Designing a minibinder against an acetyltransferase family protein

The target is an acetyltransferase family protein from Cloacibacterium.

Target sequence: MEFSKLVKGFEVSEEGHKIGHIEFNIVNGVMKITHTEVDKEHSGKGIATELVKIAVEYARHKNLKVKPLCSLASHVLKKDDYSDILE

Starting binder sequence: NLSPAASLRILARMKRRAKRMLRQIRQLRREAKRMGGREGAEIDRRLDKAEIKIIILIFDIEEAQEEAEAQQ

Predicted structure:
């Protein structure tokens, strides 16, 4: 799997084909995760969880707080180890 | 102070090398999973964090490429 940065998020591809992406906006020091999508043929493989994990660590790298605004991101971020960066 | 074209050549090389490091980390993760047990799981967890850091480094390189391309 290959991860590539986009203007407002990043995508994941396999063998040159996009299989998912995550969308976020950064406003006033907060990363607002608005959408997480994985291609139907690749659902159930933990790809959405991986996209959210990478987005959170990107936010840490940029000294941002995170606000999950989609259900997949909210589900992943319920873990205790994310409490330090949740808005 | 490098030209945008020179910067792009260096950034491409760095990106290729970072992707090679990523493949090596993924190989180590497969080995840790085969080892199994508490120790294998702990090693794999640490390698997962390293893998994500390399992915984020690649994002930094890609951002620099976008900036250099805009200056051509």
């Amino acid at each position: 799997m290959e991860f590539s940065k986009l203007v407002k998020g990043f995508e994941v591809s396999e063998e040159g084909h996009k299989i998912g992406h995550i969308e976020f906006n950064i406003v006033n020091g907060v990363m607002k995760i608005t959408h997480t999508e994985v291609d139907k043929e690749h659902s159930g493989k933990g790809i959405a969880t991986e996209l959210v994990k990478i987005a959170v660590e990107y936010a840490r790298h940029k000294n941002l707080k995170v606000k999950p605004l989609c259900s997949l991101a909210s589900h992943v971020l319920k873990k205790d180890d994310y409490s330090d960066i949740l808005e | 102070n490098l030209s945008p074209a020179a910067s792009l050549r260096i950034l491409a090389r760095m990106k290729r090398r970072a992707k090679r490091m990523l493949r090596q980390i993924r190989q180590l993760r497969r080995e840790a999973k085969r080892m199994g047990g508490r120790e294998g799981a702990e090693i794999d967890r640490r390698l997962d964090k390293a893998e994500i850091k390399i992915i984020i480094l690649i994002f930094d390189i890609e951002e620099a490429q976008e900036e250099a391309e805009a200056q051509q």

All structures and effects on binding described here are computed predictions, not laboratory measurements.

What happens with p.Glu51Gln, which neutralizes a residue on the binder's second helix that has no lasting contact with the target? The design is predicted to bind better, and the change is kept. Gln51 only grazes target Glu50, so the benefit may come from removing a negative charge near that acid.

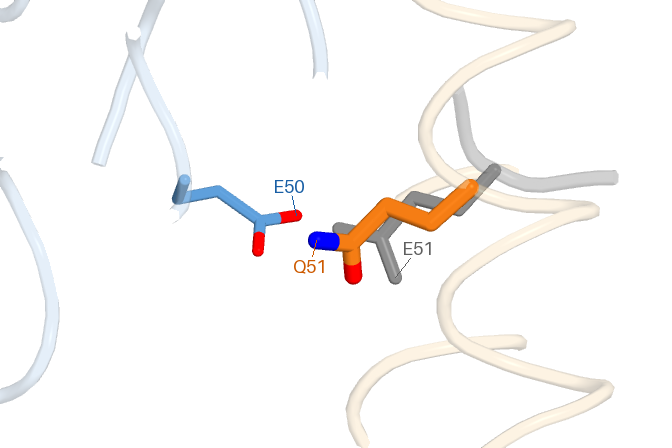
The change p.Glu51Gln beside target Glu50, with the old side chain gray, the new one orange and the target blue. Only one of the repeated predictions is pictured each time, with dashes for its possible hydrogen bonds; the text goes by what most predictions agree on, which may be fewer bonds.

Binder Ile55, on the same helix, rests against target Phe3 and Ile54, so how does the aromatic p.Ile55Phe fare? It is predicted to bind far worse than the best design so far. The ring meets the same partners, but binder Phe59 loses target Phe3 and Ser4, suggesting that the bulk disturbs neighboring packing.

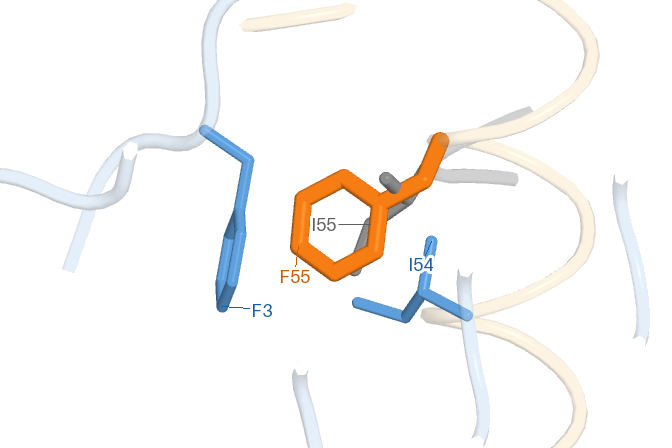
The change p.Ile55Phe with target Phe3 and Ile54.

What about p.Ile56Leu, which moves the branch in a side chain lying against target Glu57, Tyr58 and His61? This is predicted to be damaging. Leu56 and binder Asp60 both stop packing against target His61, perhaps because branching farther from the backbone seats the helix differently.

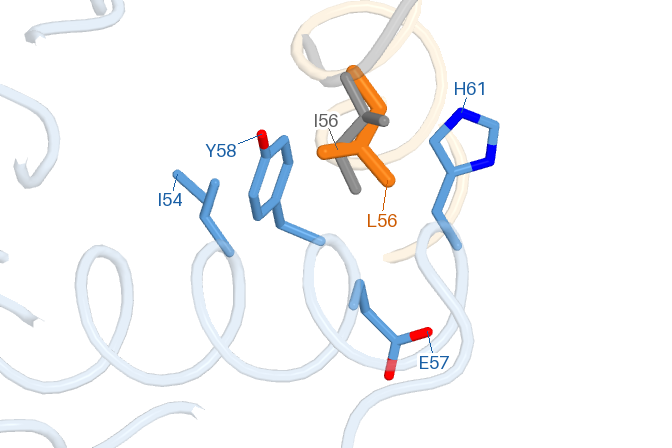
The change p.Ile56Leu among target Ile54, Glu57, Tyr58 and His61.

Binder Asp48 forms a salt bridge with target Lys53 but sits near the like charge of target Glu50. What does lengthening it through p.Asp48Glu do? Predicted binding is about the same, and Asp48 stays. Glu48 keeps the bridge and avoids the neighboring acid, so that repulsion probably costs little.

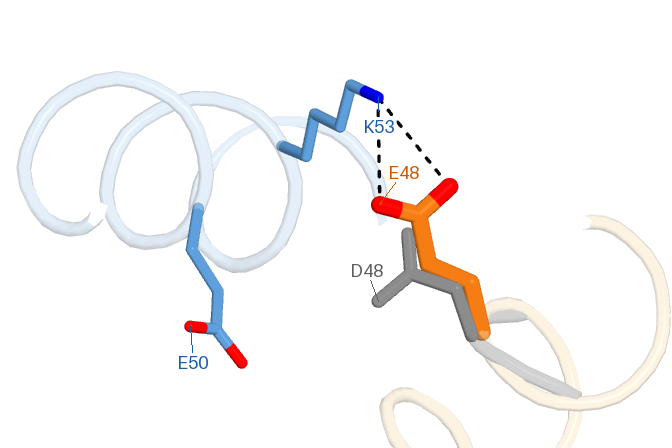
The change p.Asp48Glu near target Glu50 and Lys53.

How do p.Gln51Phe, p.Ile56Met, p.Asp60Glu and p.Glu62Ser fare together? On the target, the old residues respectively brush Glu50, lie against Glu57, Tyr58 and His61, hydrogen-bond to His61, and graze Ser4 and Lys5. The combination is predicted to be severely damaging. The binder cannot be placed reliably, so neither a contact nor a single change can be blamed.

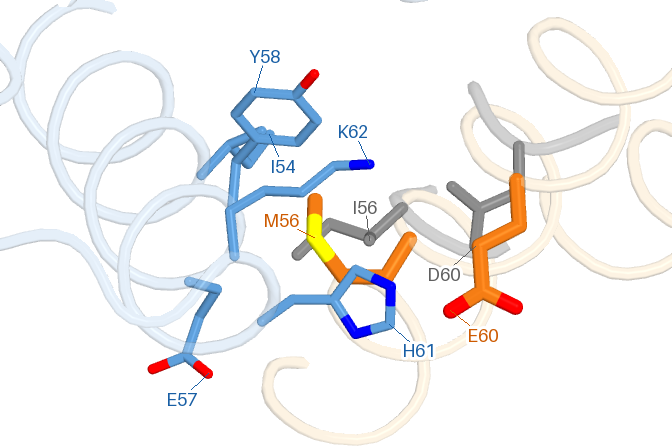
The changes p.Ile56Met and p.Asp60Glu near target Glu57, Tyr58, His61 and Lys62.

Binder Ile52 nestles against target Lys53, Ile54 and Glu57, so what follows from p.Ile52His? The design is predicted to bind worse. His52 hydrogen-bonds to target Glu50 and keeps target Ile54 but leaves the other two partners, while binder Asp48 loses its salt bridge. The polar ring apparently cannot replace the aliphatic packing.

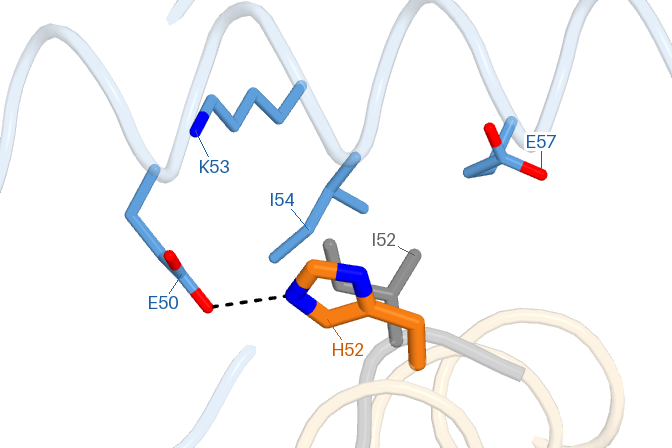
The change p.Ile52His with target Glu50, Lys53, Ile54 and Glu57.

What does p.Glu62Gln do, at a position that only skims target Ser4 and Lys5 in the best design so far? It is predicted to be advantageous and is carried forward. Gln62 hydrogen-bonds to the backbone of target Lys5, on a strand. An amide can donate as well as accept hydrogen bonds, though simply shedding the charge may also help.

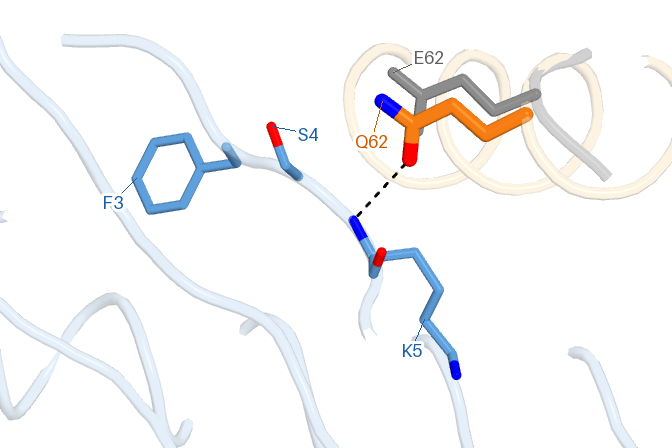
The change p.Glu62Gln beside target Phe3, Ser4 and Lys5.

How does p.Ile55Leu fare, offering target Phe3 and Ile54 a partner of the same size but another shape? It is predicted to bind much worse. Leu55 touches both target residues, yet binder Phe59 loses both. Isoleucine's shape probably lets the two binder side chains share this hydrophobic patch.

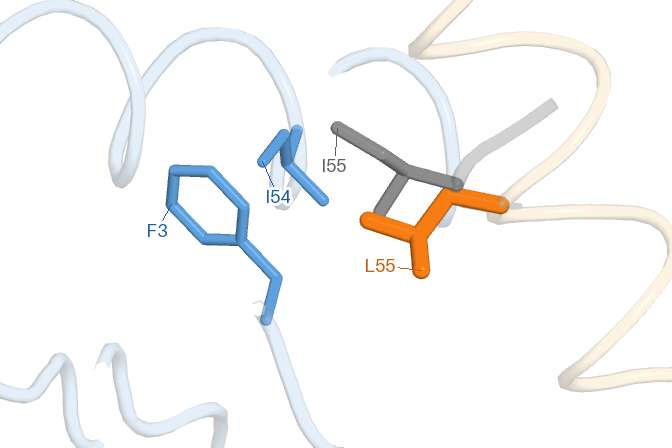
The change p.Ile55Leu with target Phe3 and Ile54.

And what if p.Ile55Glu puts a charge where isoleucine meets that same pair? This is predicted to be highly damaging. Glu55 keeps target Phe3 but loses target Ile54, and it likely pays for giving up water beside nonpolar side chains.

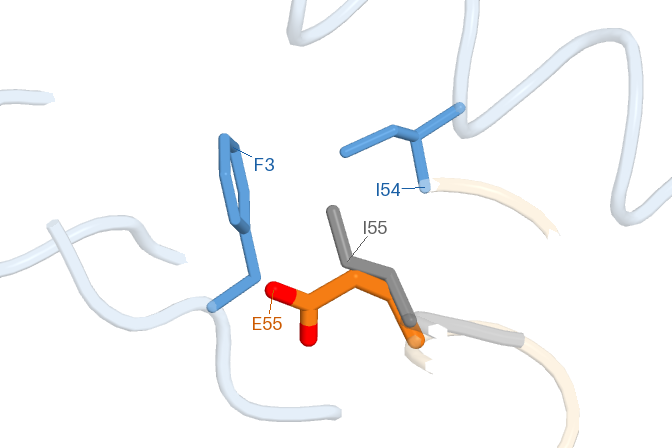
The change p.Ile55Glu with target Phe3 and Ile54.

What comes of p.Ile56Ala, trimming the side chain that spans target Glu57, Tyr58 and His61? The design is predicted to bind far worse. Ala56 reaches only target Glu57, and a methyl group seems too small to cover this surface. A new salt bridge from binder Lys53 to target Glu57 does not compensate.

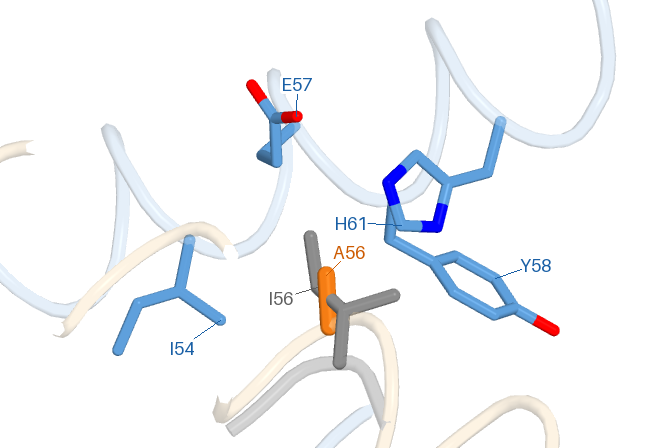
The change p.Ile56Ala among target Ile54, Glu57, Tyr58 and His61.

On the binder's first helix, Arg29 makes glancing contact with target Glu50. What does p.Arg29Trp bring? It is predicted to be tolerated, without gain, and is not kept. Trp29 leans on target Glu50, while binder Arg26 trades its hydrogen bond to the backbone of target Met1 for a salt bridge with that glutamate. Gains and losses may cancel.

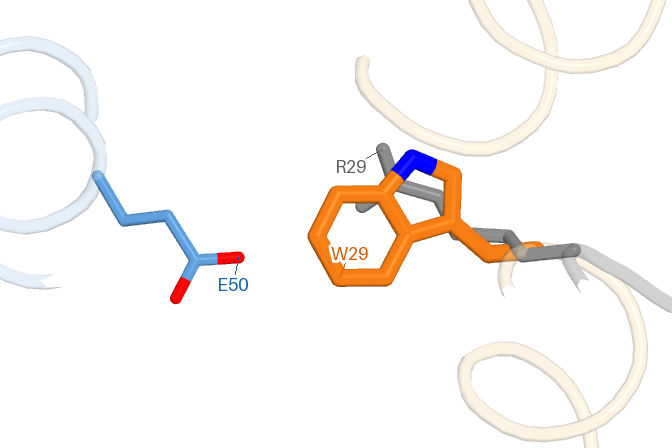
The change p.Arg29Trp beside target Glu50.

Binder Phe59 touches Phe3, Ser4, Lys5 and Phe10 on the target's strands, and Ile54 and Tyr58 on its helix. How does p.Phe59Leu compare? It is predicted to bind much worse. Leu59 retains only target Ser4, Lys5 and Phe10, so losing the link to the target's helix may matter.

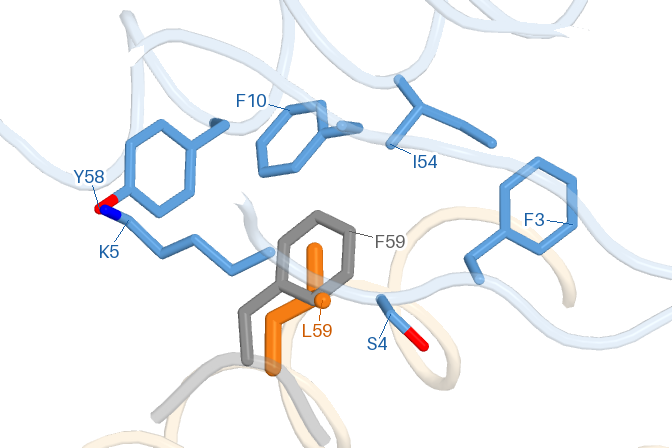
The change p.Phe59Leu among target Phe3, Lys5, Phe10, Ile54 and Tyr58.

What about combining p.Gln51Arg, p.Ile52Lys, p.Ile56Asn and p.Gln62Asp? Beforehand, Gln51 brushes target Glu50, the isoleucines cover the target's helix from Glu50 to His61, and Gln62 bonds to the backbone of target Lys5. The set is predicted to be very damaging. Arg51 pairs with target Glu50 and Asp62 keeps the backbone bond, but Lys52 retains only target Glu57, which Asn56 loses. Lost hydrophobic packing is a plausible cause, though no change is isolated.

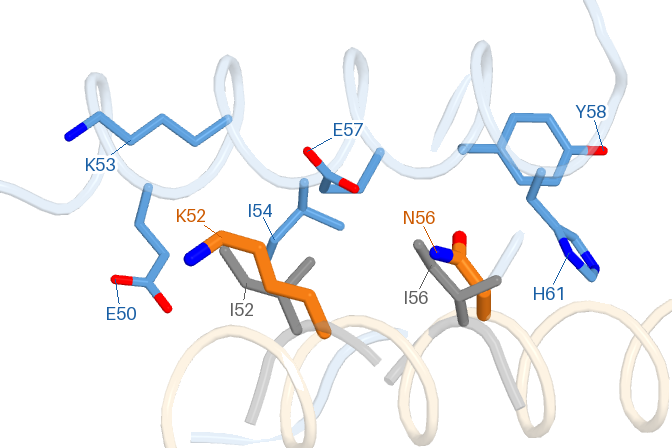
The changes p.Ile56Asn and p.Ile52Lys near target Ile54, Glu57, Tyr58 and His61.

How do p.Glu31Arg, p.Ile56Val, p.Asp60Leu and p.Gln62Gly fare together? Binder Glu31, on the first helix, has no stable target partner, Ile56 meets target Glu57, Tyr58 and His61, Asp60 hydrogen-bonds to that histidine, and Gln62 to the backbone of target Lys5. The design is predicted to bind better, and all four changes are kept. Val56 holds target Glu57 and Tyr58, Leu60 covers target Tyr58 and His61, and Arg31 and Gly62 make no lasting contact. Binder Lys53 also gains a salt bridge to target Glu57. Nonpolar cover of the two rings may outweigh the lost hydrogen bonds, but the credit belongs to the set.

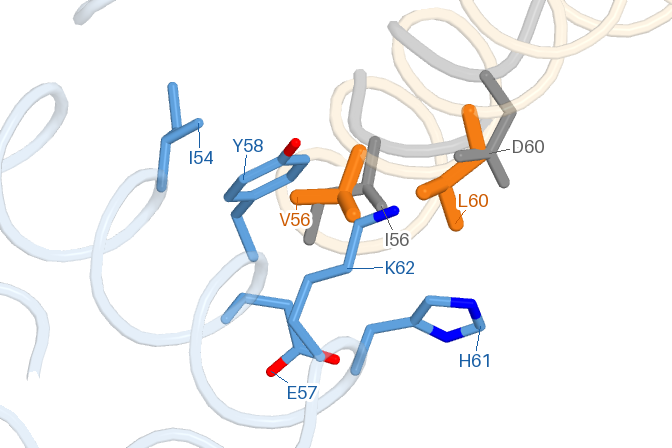
The changes p.Ile56Val and p.Asp60Leu near target Glu57, Tyr58, His61 and Lys62.

What follows from p.Asp48Asn, p.Gln51Met, p.Ile52Trp and p.Val56Lys? These replace a salt bridge to target Lys53, a light touch on target Glu50, and aliphatic packing along the target's helix from Glu50 to Tyr58. The design is predicted to bind far worse. With no trustworthy placement of the binder, contacts cannot explain this, although bulk at 52 and charge at 56 are reasonable suspects.

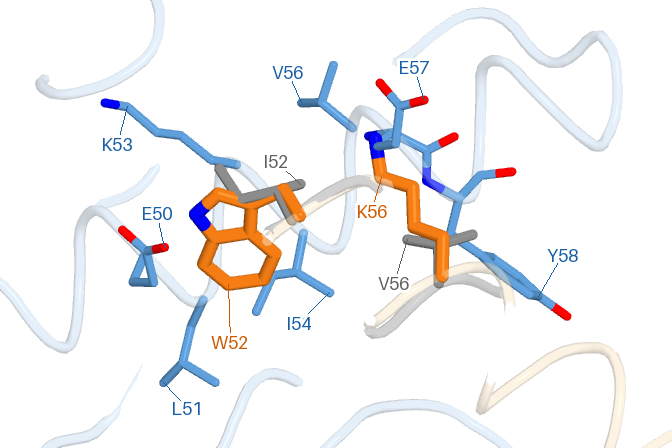
The changes p.Ile52Trp and p.Val56Lys, laid onto the earlier design's pose, near target Glu50, Ile54, Glu57 and Tyr58.

How does p.Ile55Phe behave in the best design so far, where Ile55 still rests on target Phe3 and Ile54? Again it is predicted to be strongly damaging. Phe55 keeps both partners, so the contacts do not explain the loss, though a strict shape requirement would fit.

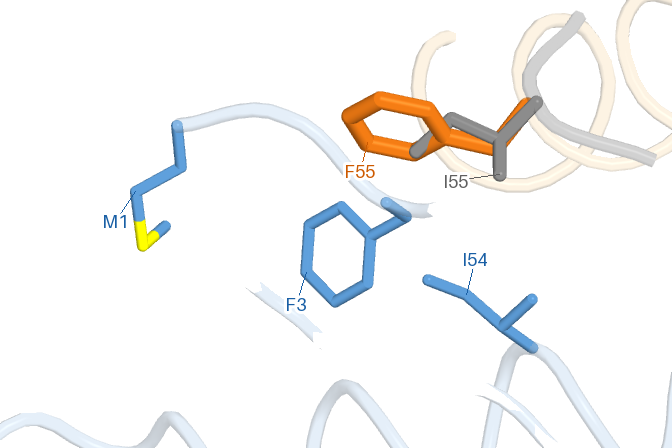
The change p.Ile55Phe with target Met1, Phe3 and Ile54.

What does p.Phe59Thr do, replacing a ring that now touches target Phe3, Ser4, Lys5, Phe10 and Ile54? Predicted binding is essentially unchanged, and Phe59 stays. Thr59 meets target Lys5, Phe10 and Tyr58, so unlike leucine it reaches both strands and helix. That may explain the contrast, but the surrounding binder also differs.

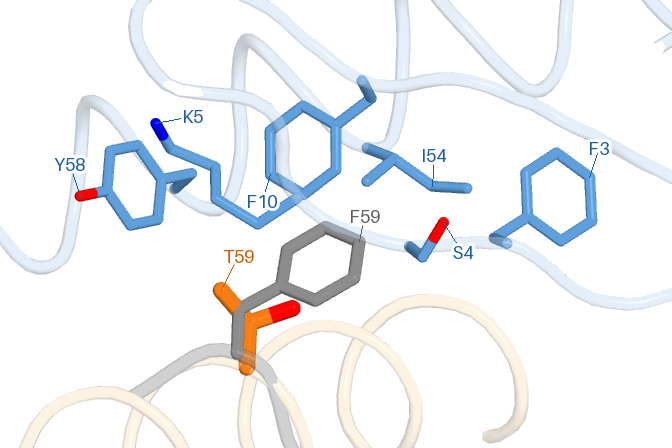
The change p.Phe59Thr among target Phe3, Lys5, Phe10, Ile54 and Tyr58.

The best design overall carries p.Glu31Arg, p.Glu51Gln, p.Ile56Val, p.Asp60Leu and p.Glu62Gly. It is predicted to bind far better than the start, with a confidently modelled interface.

Final binder sequence: NLSPAASLRILARMKRRAKRMLRQIRQLRRRAKRMGGREGAEIDRRLDKAQIKIIVLIFLIGEAQEEAEAQQ

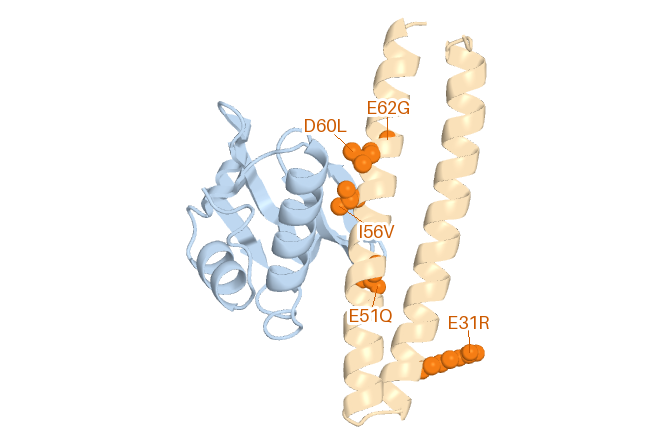
The final complex, with the target pale blue, the binder pale orange and side chains that differ from the start as orange spheres.

So what does this target want? The predictions favor a hydrophobic face on the binder's second helix. Isoleucine suits position 52, along the target's helix, and especially 55, against target Phe3 and Ile54. Position 56 favors branching near the backbone, as isoleucine or, alongside Leu60 on target Tyr58 and His61, valine. Position 59 appears to need a side chain reaching both strands and helix, as phenylalanine does and threonine can.

Around that face, binder Asp48, Lys53 and Glu63 pair with target Lys53, Glu57 and Lys62 respectively, and uncharged residues are favored over glutamate at binder positions 51 and 62. The predictions argue against histidine at 52, against phenylalanine, leucine or glutamate at 55, against alanine or leucine at 56, and against leucine at 59. On this surface, shape appears to matter as much as hydrophobicity.